Fitting a nanobody to a Tistrella DUF2442 protein

This site on a DUF2442 domain-containing protein from Tistrella mixes oily side chains, exposed backbone and charges of both signs. A binder has to cover the nonpolar parts without leaving polar groups buried and unpaired.

Target sequence: MVMGAPLPRLAEAEPLDGRRVRLLWMSGETAIVDLAPILASRRIYAPLLGNEALFRGLRIAEWGNAIQWDGDLEISAVWLHRAQCMSCN

Starting nanobody sequence: EVQLVESGGGLVQPGGSLRLSCAASGFTFDDYSVGWFRQAPGQEREFVALIDDLGIMTDYSDSAKGRFTISRDNAKNTVYLQMNSLKPEDTGVYFCAAIDKFRNLYYIERYEYWGQGTQVTVSS

This is the structural model for those sequences.
């Protein structure tokens, strides 16, 4: 019996005001996630908090496995999925 | 010093089973996802299975689905690969590798730490 869930995959991601994103998953589900807590959790993400233009340049990775920004910055779809499910942790 | 050490490889007949282990030390294991990769002589390393940092989400190559199961025990800093219904084409060196939990797990070049590998040979 397999205990693990399949990795989630994004179809689309759209930056909203602040540091929020609208996500469309390959499953068809949609969600709005505030990324500010994730961006504040690691020093490497500080440019995304301080530079709105950089943040708004987000794109999904090939296969929908992450959101990416210029400067080799990314957040995996696994963590985005967790962020929209506050009780999953 | 960072180490990933694979064990549990060996020689097995087709249809047999093996359980591989990957023991980690020298880094914060809970901040990393882990993948298993394999390489036959003269071939590129290929993805086999991956598991997220919490052990909740997994993925498998098409050849591994239904036969292999990846799991992890963060208390023991160890990842496992249960391999059932082994076939001669599963023969190769199996590597575990660790990648930062925030990075895209499908990009092999993003895996930061690699083990030395354990040999799996499936032959009649």
């Amino acid at each position: 019996m397999v205990m693990g869930a399949p990795l989630p995959r994004l179809a689309e991601a759209e930056p909203l005001d602040g540091r929020r994103v609208r996500l469309l998953w390959m499953s068809g589900e949609t969600a709005i996630v505030d990324l500010a807590p994730i961006l504040a959790s690691r020093r490497i993400y500080a440019p995304l908090l301080g530079n709105e233009a950089l943040f708004r340049g987000l794109r999904i990775a090939e296969w929908g496995n992450a959101i990416q920004w210029d400067g080799d910055l990314e957040i995996s779809a696994v963590w985005l999925h967790r962020a929209q499910c506050m009780s999953c942790n | 010093e960072v180490q990933l050490v694979e064990s549990g490889g060996g020689l097995v007949q087709p249809g047999g089973s093996l359980r591989l282990s990957c023991a980690a030390s020298g880094f914060t294991f809970d901040d990393y996802s882990v993948g298993w990769f394999r390489q036959a002589p003269g071939q590129e390393r290929e993805f086999v299975a991956l598991i997220d940092d919490l052990g909740i989400m997994t993925d498998y190559s098409d050849s591994a689905k239904g036969r292999f199961t990846i799991s992890r025990d963060n208390a023991k800093n160890t990842v496992y690969l249960q391999m059932n219904s082994l076939k001669p084409e599963d023969t190769g060196v199996y590597f575990c590798a660790a990648i930062d939990k925030f990075r895209n797990l499908y990009y092999i070049e993003r895996y930061e730490y690699w083990g030395q590998g354990t040999q799996v040979t499936v032959s009649s």

None of these binders was made or tested, so all structures and outcomes are computed predictions. Residues are numbered sequentially along each chain, not by an antibody scheme. Each step alters the template, the best design so far, in its binding loops CDR2 and CDR3.

Step 1. Should Ile56 to Leu, in CDR2, be considered a gain-of-binding change?

Result: No, the predicted effect is neutral, and Ile56 stays. Either residue forms a backbone hydrogen bond with target Ala5, an interaction that does not use the side chain.

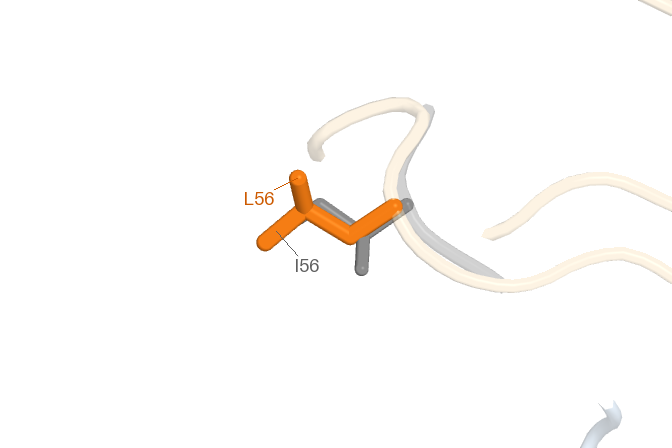
Ile56 to Leu, with the old side chain gray and the new one orange; target residues, blue in close-ups, are too distant to appear here. Dashes in these pictures mark polar contacts in a single prediction; a bond that most other predictions lack is treated as absent in the text.

Step 2. Is the CDR3 variant with Arg103 to Pro and Tyr106 to Phe a stronger binder than the template?

Result: No, it is predicted to be weaker and is dropped. In the template, Arg103 forms salt bridges with target Asp72 and Glu74, and Tyr106 rests against target Leu7 and Asn65. The variant cannot be placed reliably. Proline removes a charge and restricts the backbone, a plausible cost, but neither change is isolated.

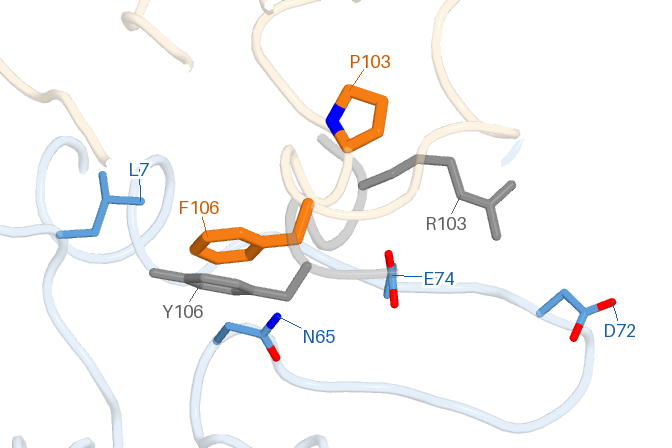
Arg103 to Pro and Tyr106 to Phe, with target Leu7, Asn65, Asp72 and Glu74.

Step 3. Does Ile56 to Trp damage binding to the target?

Result: It doesn't; modelled binding is stable, and the template stands. Tryptophan keeps the backbone bond to target Ala5, adds one to Gly4 and touches Met1, while binder Leu50 leaves target Leu7. Contacts at a possibly mobile chain end may be worth little.

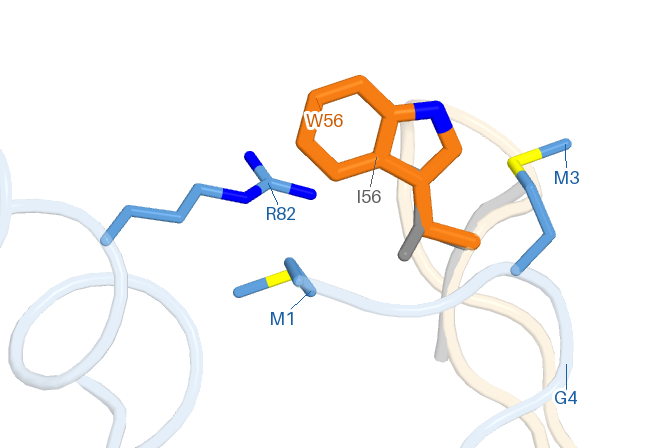
Ile56 to Trp, with target Met1, Met3, Gly4 and Arg82.

Step 4. Does Phe102 to Val, in CDR3, make this binder stickier?

Result: No, it is predicted to be about equally sticky, so Phe102 stays. The ring lies against target Ile38, Arg42, Tyr45 and Trp79. Valine reaches only Trp79 of these but keeps the backbone bond to target Ser76, suggesting that a ring is not essential here.

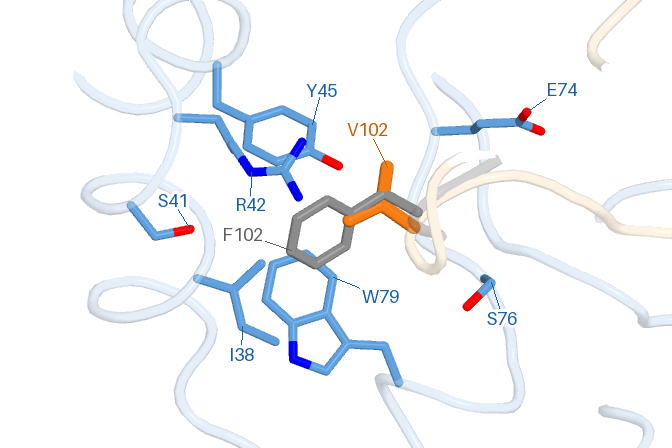
Phe102 to Val, with target Ile38, Arg42, Tyr45, Ser76 and Trp79.

Step 5. Should Leu54 to Gln, in CDR2, count as a gain of binding?

Result: No, computed binding is neutral, and Leu54 remains. Both residues lean on Arg82 in a target helix, and glutamine adds a hydrogen bond to it. That bond may only repay the cost of taking the amide out of water.

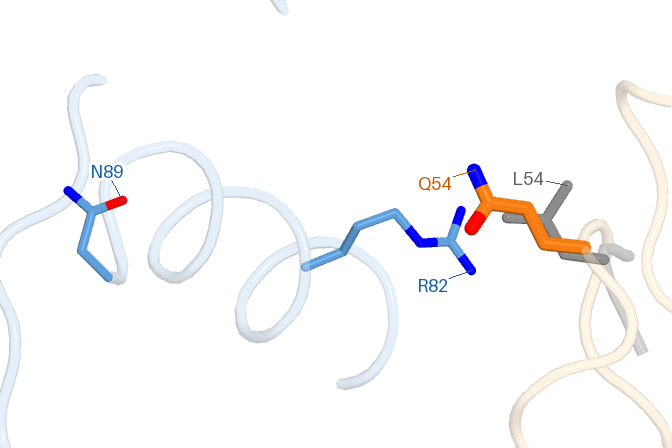
Leu54 to Gln, with target Arg82 and Asn89.

Step 6. Is the Arg110 to His variant, in CDR3, a stronger binder than the template?

Result: No, it is predicted to be equivalent and is not kept. A salt bridge to target Glu74 becomes a hydrogen bond. Binder Arg103 also pairs with Glu74, which may make a second positive charge dispensable.

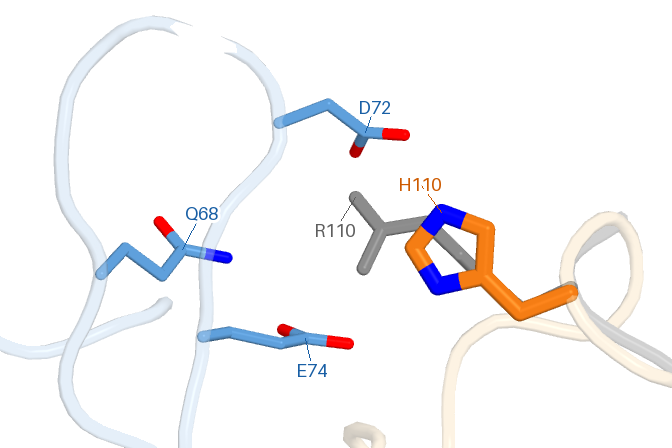
Arg110 to His, with target Gln68, Asp72 and Glu74.

Step 7. Does Met57 to Phe, in CDR2, damage binding?

Result: It doesn't; predicted binding improves, and Phe57 enters the template. Methionine touches target Leu7, Pro8, Val78 and His81, whereas phenylalanine settles on Leu7 and Val78. A rigid ring may suit this nonpolar patch better than a flexible chain. Contacts also change elsewhere: binder Asp31 gains a salt bridge to target Arg42, and binder Leu50 and Asp59 leave target Leu7.

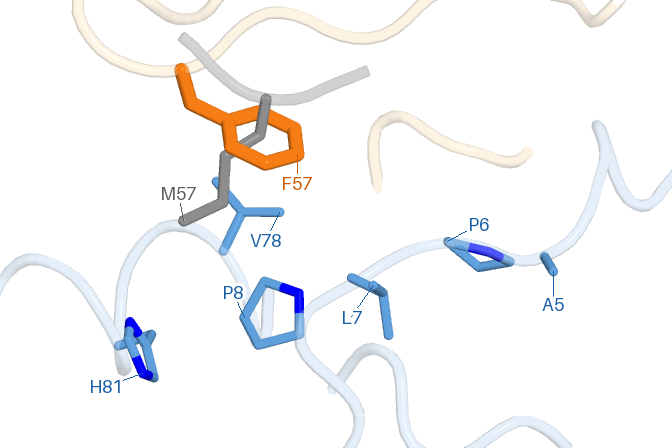
Met57 to Phe, with target Leu7, Pro8, Val78 and His81.

Step 8. Does Thr58 to Ala, in CDR2, make the binder stickier?

Result: No, it is modelled as about equally sticky, and Thr58 stays. Threonine has no consistent target contact in this template, and alanine only grazes target Gly4 and Ala5, so little seems to be traded.

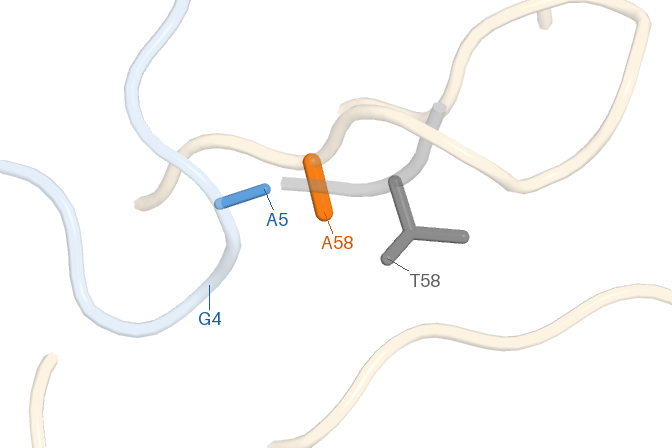
Thr58 to Ala, with target Gly4 and Ala5.

Step 9. Should Asn104 to Thr with Tyr106 to Met, both in CDR3, be considered a gain-of-binding variant?

Result: No, it is predicted to lose a great deal of binding and is discarded. Asn104 packs against target Asn65 and Ala66, with a hydrogen bond to Asn65 and a backbone bond to Glu74. Tyr106 only brushes the target in this template. That makes Asn104 the likelier loss, but the changes come together and the variant has no dependable bound structure.

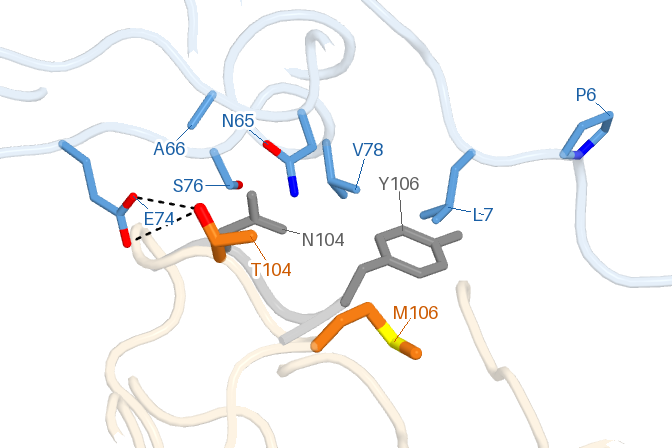
Asn104 to Thr and Tyr106 to Met, with target Leu7, Asn65, Ala66 and Glu74.

Step 10. Is the Tyr111 to Leu variant, in CDR3, a stronger binder than the template?

Result: No, it is computed to be weaker, so Tyr111 stays. Neither residue holds a lasting contact with the target, and the contacts do not explain the loss. Tyrosine may help support the loop's shape.

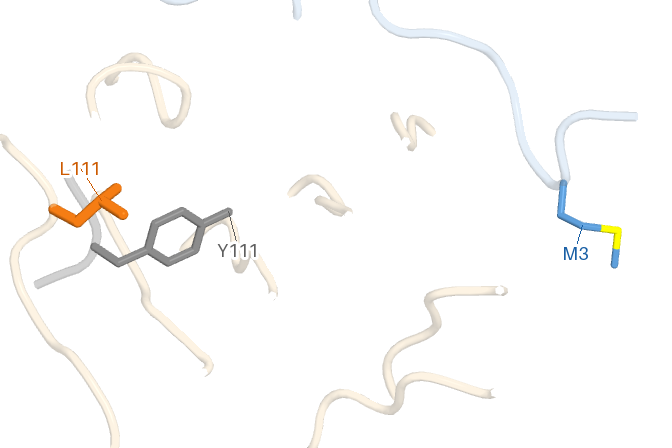
Tyr111 to Leu, with target Met3.

Step 11. Does Arg103 to Phe damage binding to the target?

Result: It does; predicted binding suffers, and Arg103 is retained. The salt bridges to target Asp72 and Glu74 disappear, and the ring merely skims target Ile44, Tyr45, Glu74 and Ser76. This single change suggests that the acidic pair favors a positive partner, consistent with step 2.

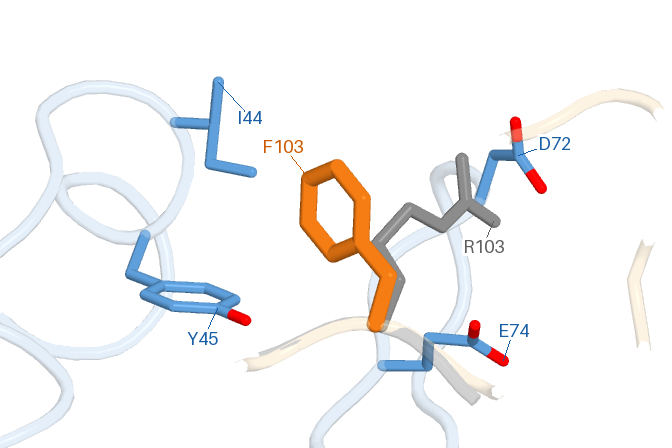
Arg103 to Phe, with target Ile44, Tyr45, Asp72 and Glu74.

Step 12. Does Tyr107 to Trp, in CDR3, make the binder stickier?

Result: No, it is expected to be less sticky, and Tyr107 stays. Tyrosine lies against target Trp63 and hydrogen bonds to it. Tryptophan meets target Glu74 instead, the binder shifts, and binder Arg110 loses its salt bridge to Glu74. The larger ring may not fit the space tyrosine occupies.

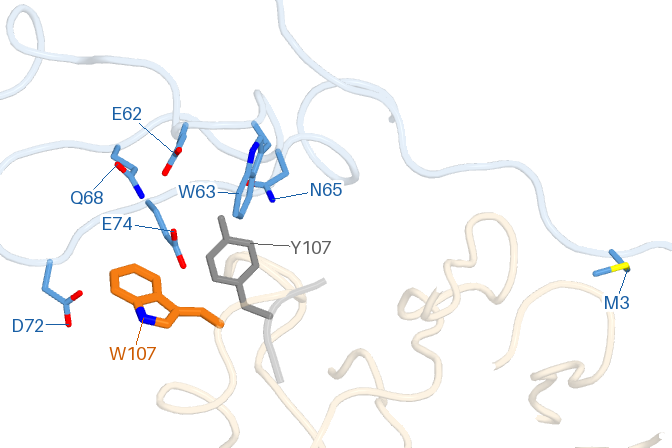
Tyr107 to Trp, with target Trp63, Asn65, Asp72 and Glu74.

Step 13. Should Leu54 to Asn, together with Glu109 to Asp in CDR3, count as a gain of binding?

Result: No, the pair loses predicted binding and is dropped. Asparagine hydrogen bonds to target Arg82 but gives up the packing that leucine and glutamine both provide. Neither residue at binder position 109 engages the target consistently. Lost packing is a reasonable explanation, though an indirect effect of Asp109 remains possible.

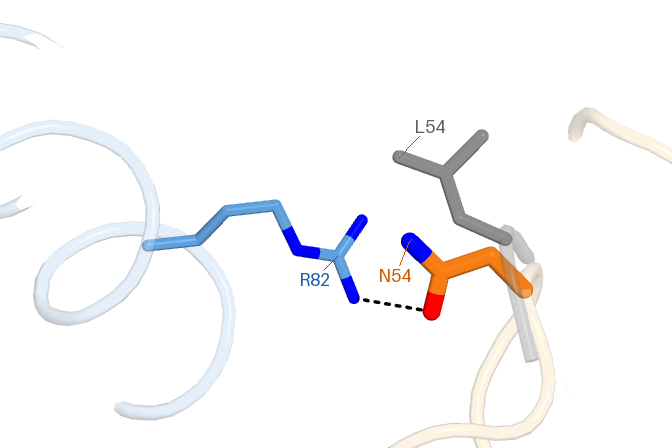
Leu54 to Asn, with target Arg82.

Step 14. Is the variant with Thr58 to Ala and Phe102 to Leu a stronger binder than the template?

Result: Yes, it is predicted to be far stronger, and both changes are carried forward. Leu102 keeps the ring's contacts with target Ile38, Arg42, Tyr45 and Trp79, and the backbone bond to Ser76. The binder shifts: its Ala58 meets target Gly4, its Ile56 and Ala58 form backbone bonds with target Ala5, and its Leu105 reaches target Leu7.

Ala58 alone is neutral on this template in step 8, so the gain appears to need Leu102, alone or in cooperation with Ala58. Leucine may fill the pocket more fully than valine while letting the loops seat better than phenylalanine does.

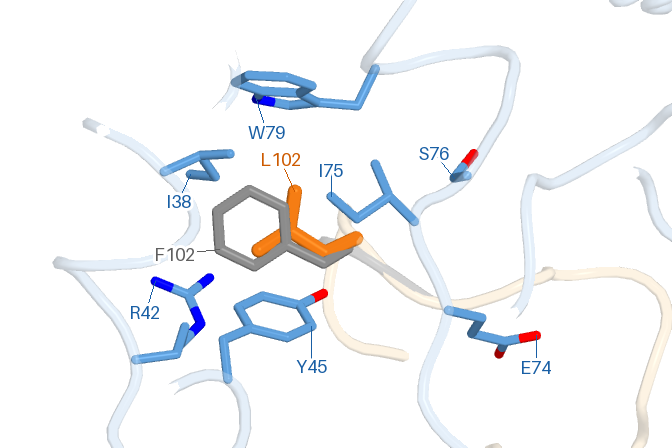
Phe102 to Leu, with target Ile38, Arg42, Tyr45, Ser76 and Trp79.

Step 15. Does Lys101 to Pro, in CDR3, damage binding?

Result: It does; modelled binding suffers, so Lys101 stays. Proline still touches target Trp79 and adds a backbone bond to Ser76. However, binder Leu102, Asn104 and Leu105 lose their packing against target Ile38, Asn65 and Leu7, respectively. Constraining the backbone probably disturbs the residues that follow.

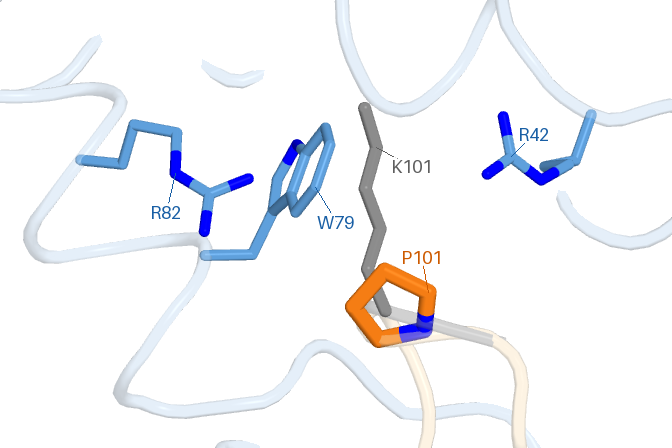
Lys101 to Pro, with target Arg42, Trp79 and Arg82.

Step 16. Do Ile56 to Thr and Lys101 to Pro together make the binder stickier?

Result: No, it is predicted to be less sticky, and neither change is kept. Thr56 preserves the backbone bond to target Ala5, while CDR3 loses the same packing as in step 15. Proline is the likely cause, and threonine does not rescue it.

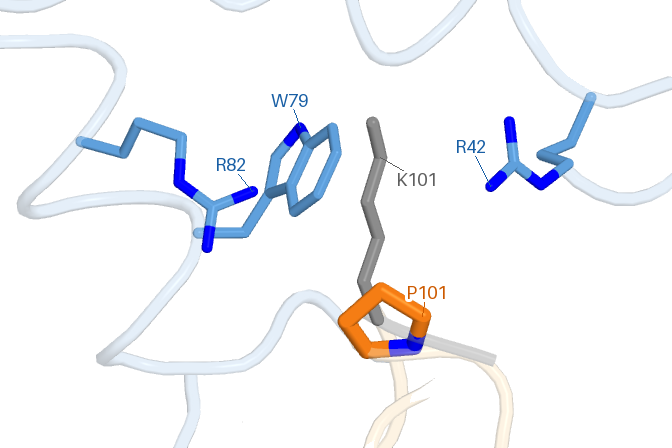
Lys101 to Pro, with target Arg42, Trp79 and Arg82.

Step 17. Should Phe57 to Tyr be considered a gain-of-binding change?

Result: No, the computed effect is neutral, and Phe57 remains. Both rings cover target Ala5, Leu7, Pro8 and Val78 in this template. Tyrosine also reaches target His81 and Arg82, hydrogen bonding to His81, but stripping water from its hydroxyl may cancel the benefit.

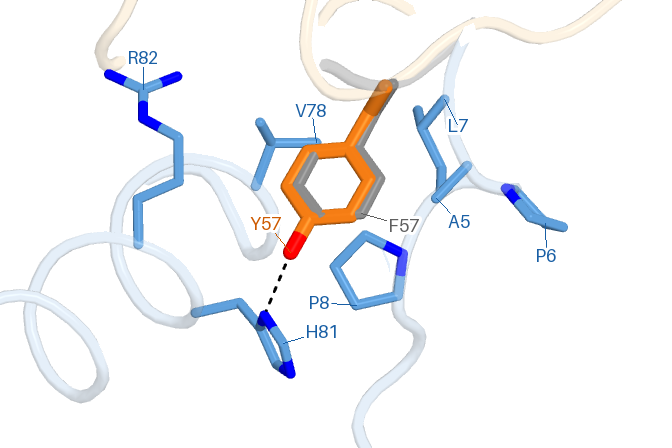
Phe57 to Tyr, with target Leu7, Pro8, Val78, His81 and Arg82.

Step 18. Is the Leu54 to Tyr variant a stronger binder than the template?

Result: Yes, it is predicted to be stronger, and Tyr54 joins the template. The partner is still target Arg82. An aromatic face can lie against arginine's flat, charged group, which may explain why tyrosine improves on leucine where glutamine only matches it.

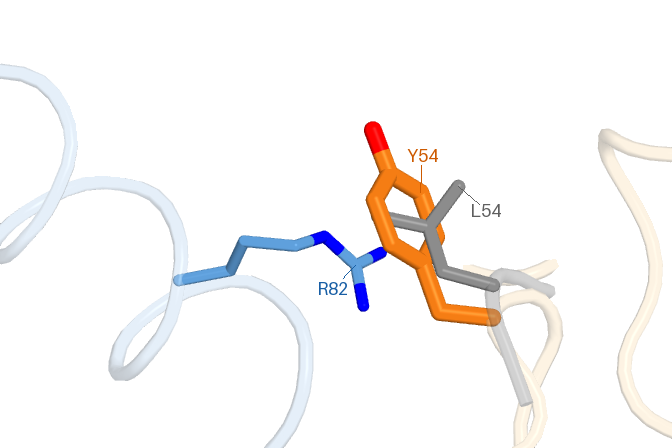
Leu54 to Tyr, with target Arg82.

Step 19. Does Tyr106 to Lys damage binding to the target?

Result: It doesn't; predicted binding improves, and Lys106 is kept. Like tyrosine, lysine lies against target Leu7 and Asn65, presumably through its hydrocarbon stem, and binder Asp59 regains contact with Leu7. No new salt bridge appears, so the contacts explain the gain only in part.

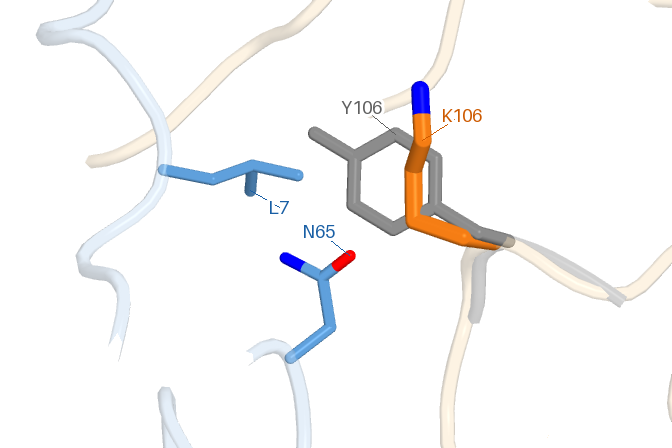
Tyr106 to Lys, with target Leu7 and Asn65.

The best design combines Leu54 to Tyr, Met57 to Phe, Thr58 to Ala, Phe102 to Leu and Tyr106 to Lys. It is predicted to bind far better than the starting nanobody, and its interface is modelled with confidence.

Final sequence: EVQLVESGGGLVQPGGSLRLSCAASGFTFDDYSVGWFRQAPGQEREFVALIDDYGIFADYSDSAKGRFTISRDNAKNTVYLQMNSLKPEDTGVYFCAAIDKLRNLKYIERYEYWGQGTQVTVSS

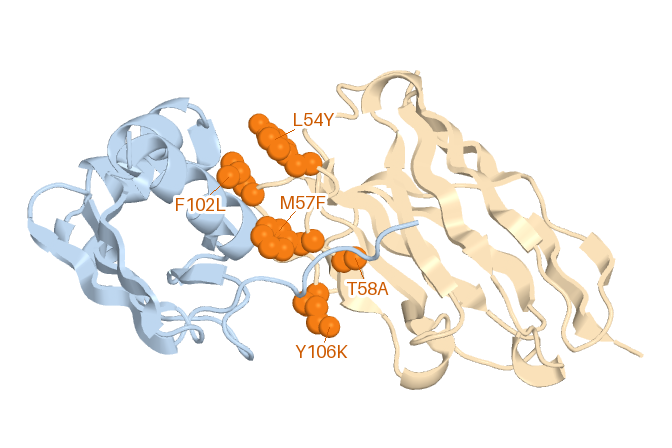
The whole final complex, with the target pale blue, the binder pale orange and the side chains that differ from the start as orange spheres.

In the binder's CDR2, the predictions favor aromatic rings at 54, against target Arg82, and at 57, over target Leu7 and Val78. Binder Asp52 and Asp53, never varied, form salt bridges with that same arginine. Positions 56 and 58 hold target Ala5 through the backbone and tolerate some variety of side chain.

In CDR3, they favor leucine at 102, alongside Ala58 in CDR2, to fill the target pocket of Ile38, Arg42, Tyr45 and Trp79. They also favor arginine at 103 facing target Asp72 and Glu74, and lysine at 106 along target Leu7 and Asn65. Binder Tyr107 and Tyr111 are best kept, as is Asn104, though its evidence comes from a paired change.

The predictions disfavor proline at binder position 101, an uncharged residue at 103 and a bulkier ring at 107. They also give little reason to chase extra side-chain hydrogen bonds at 54 or 57, where the shape of the packing surface seems to matter more.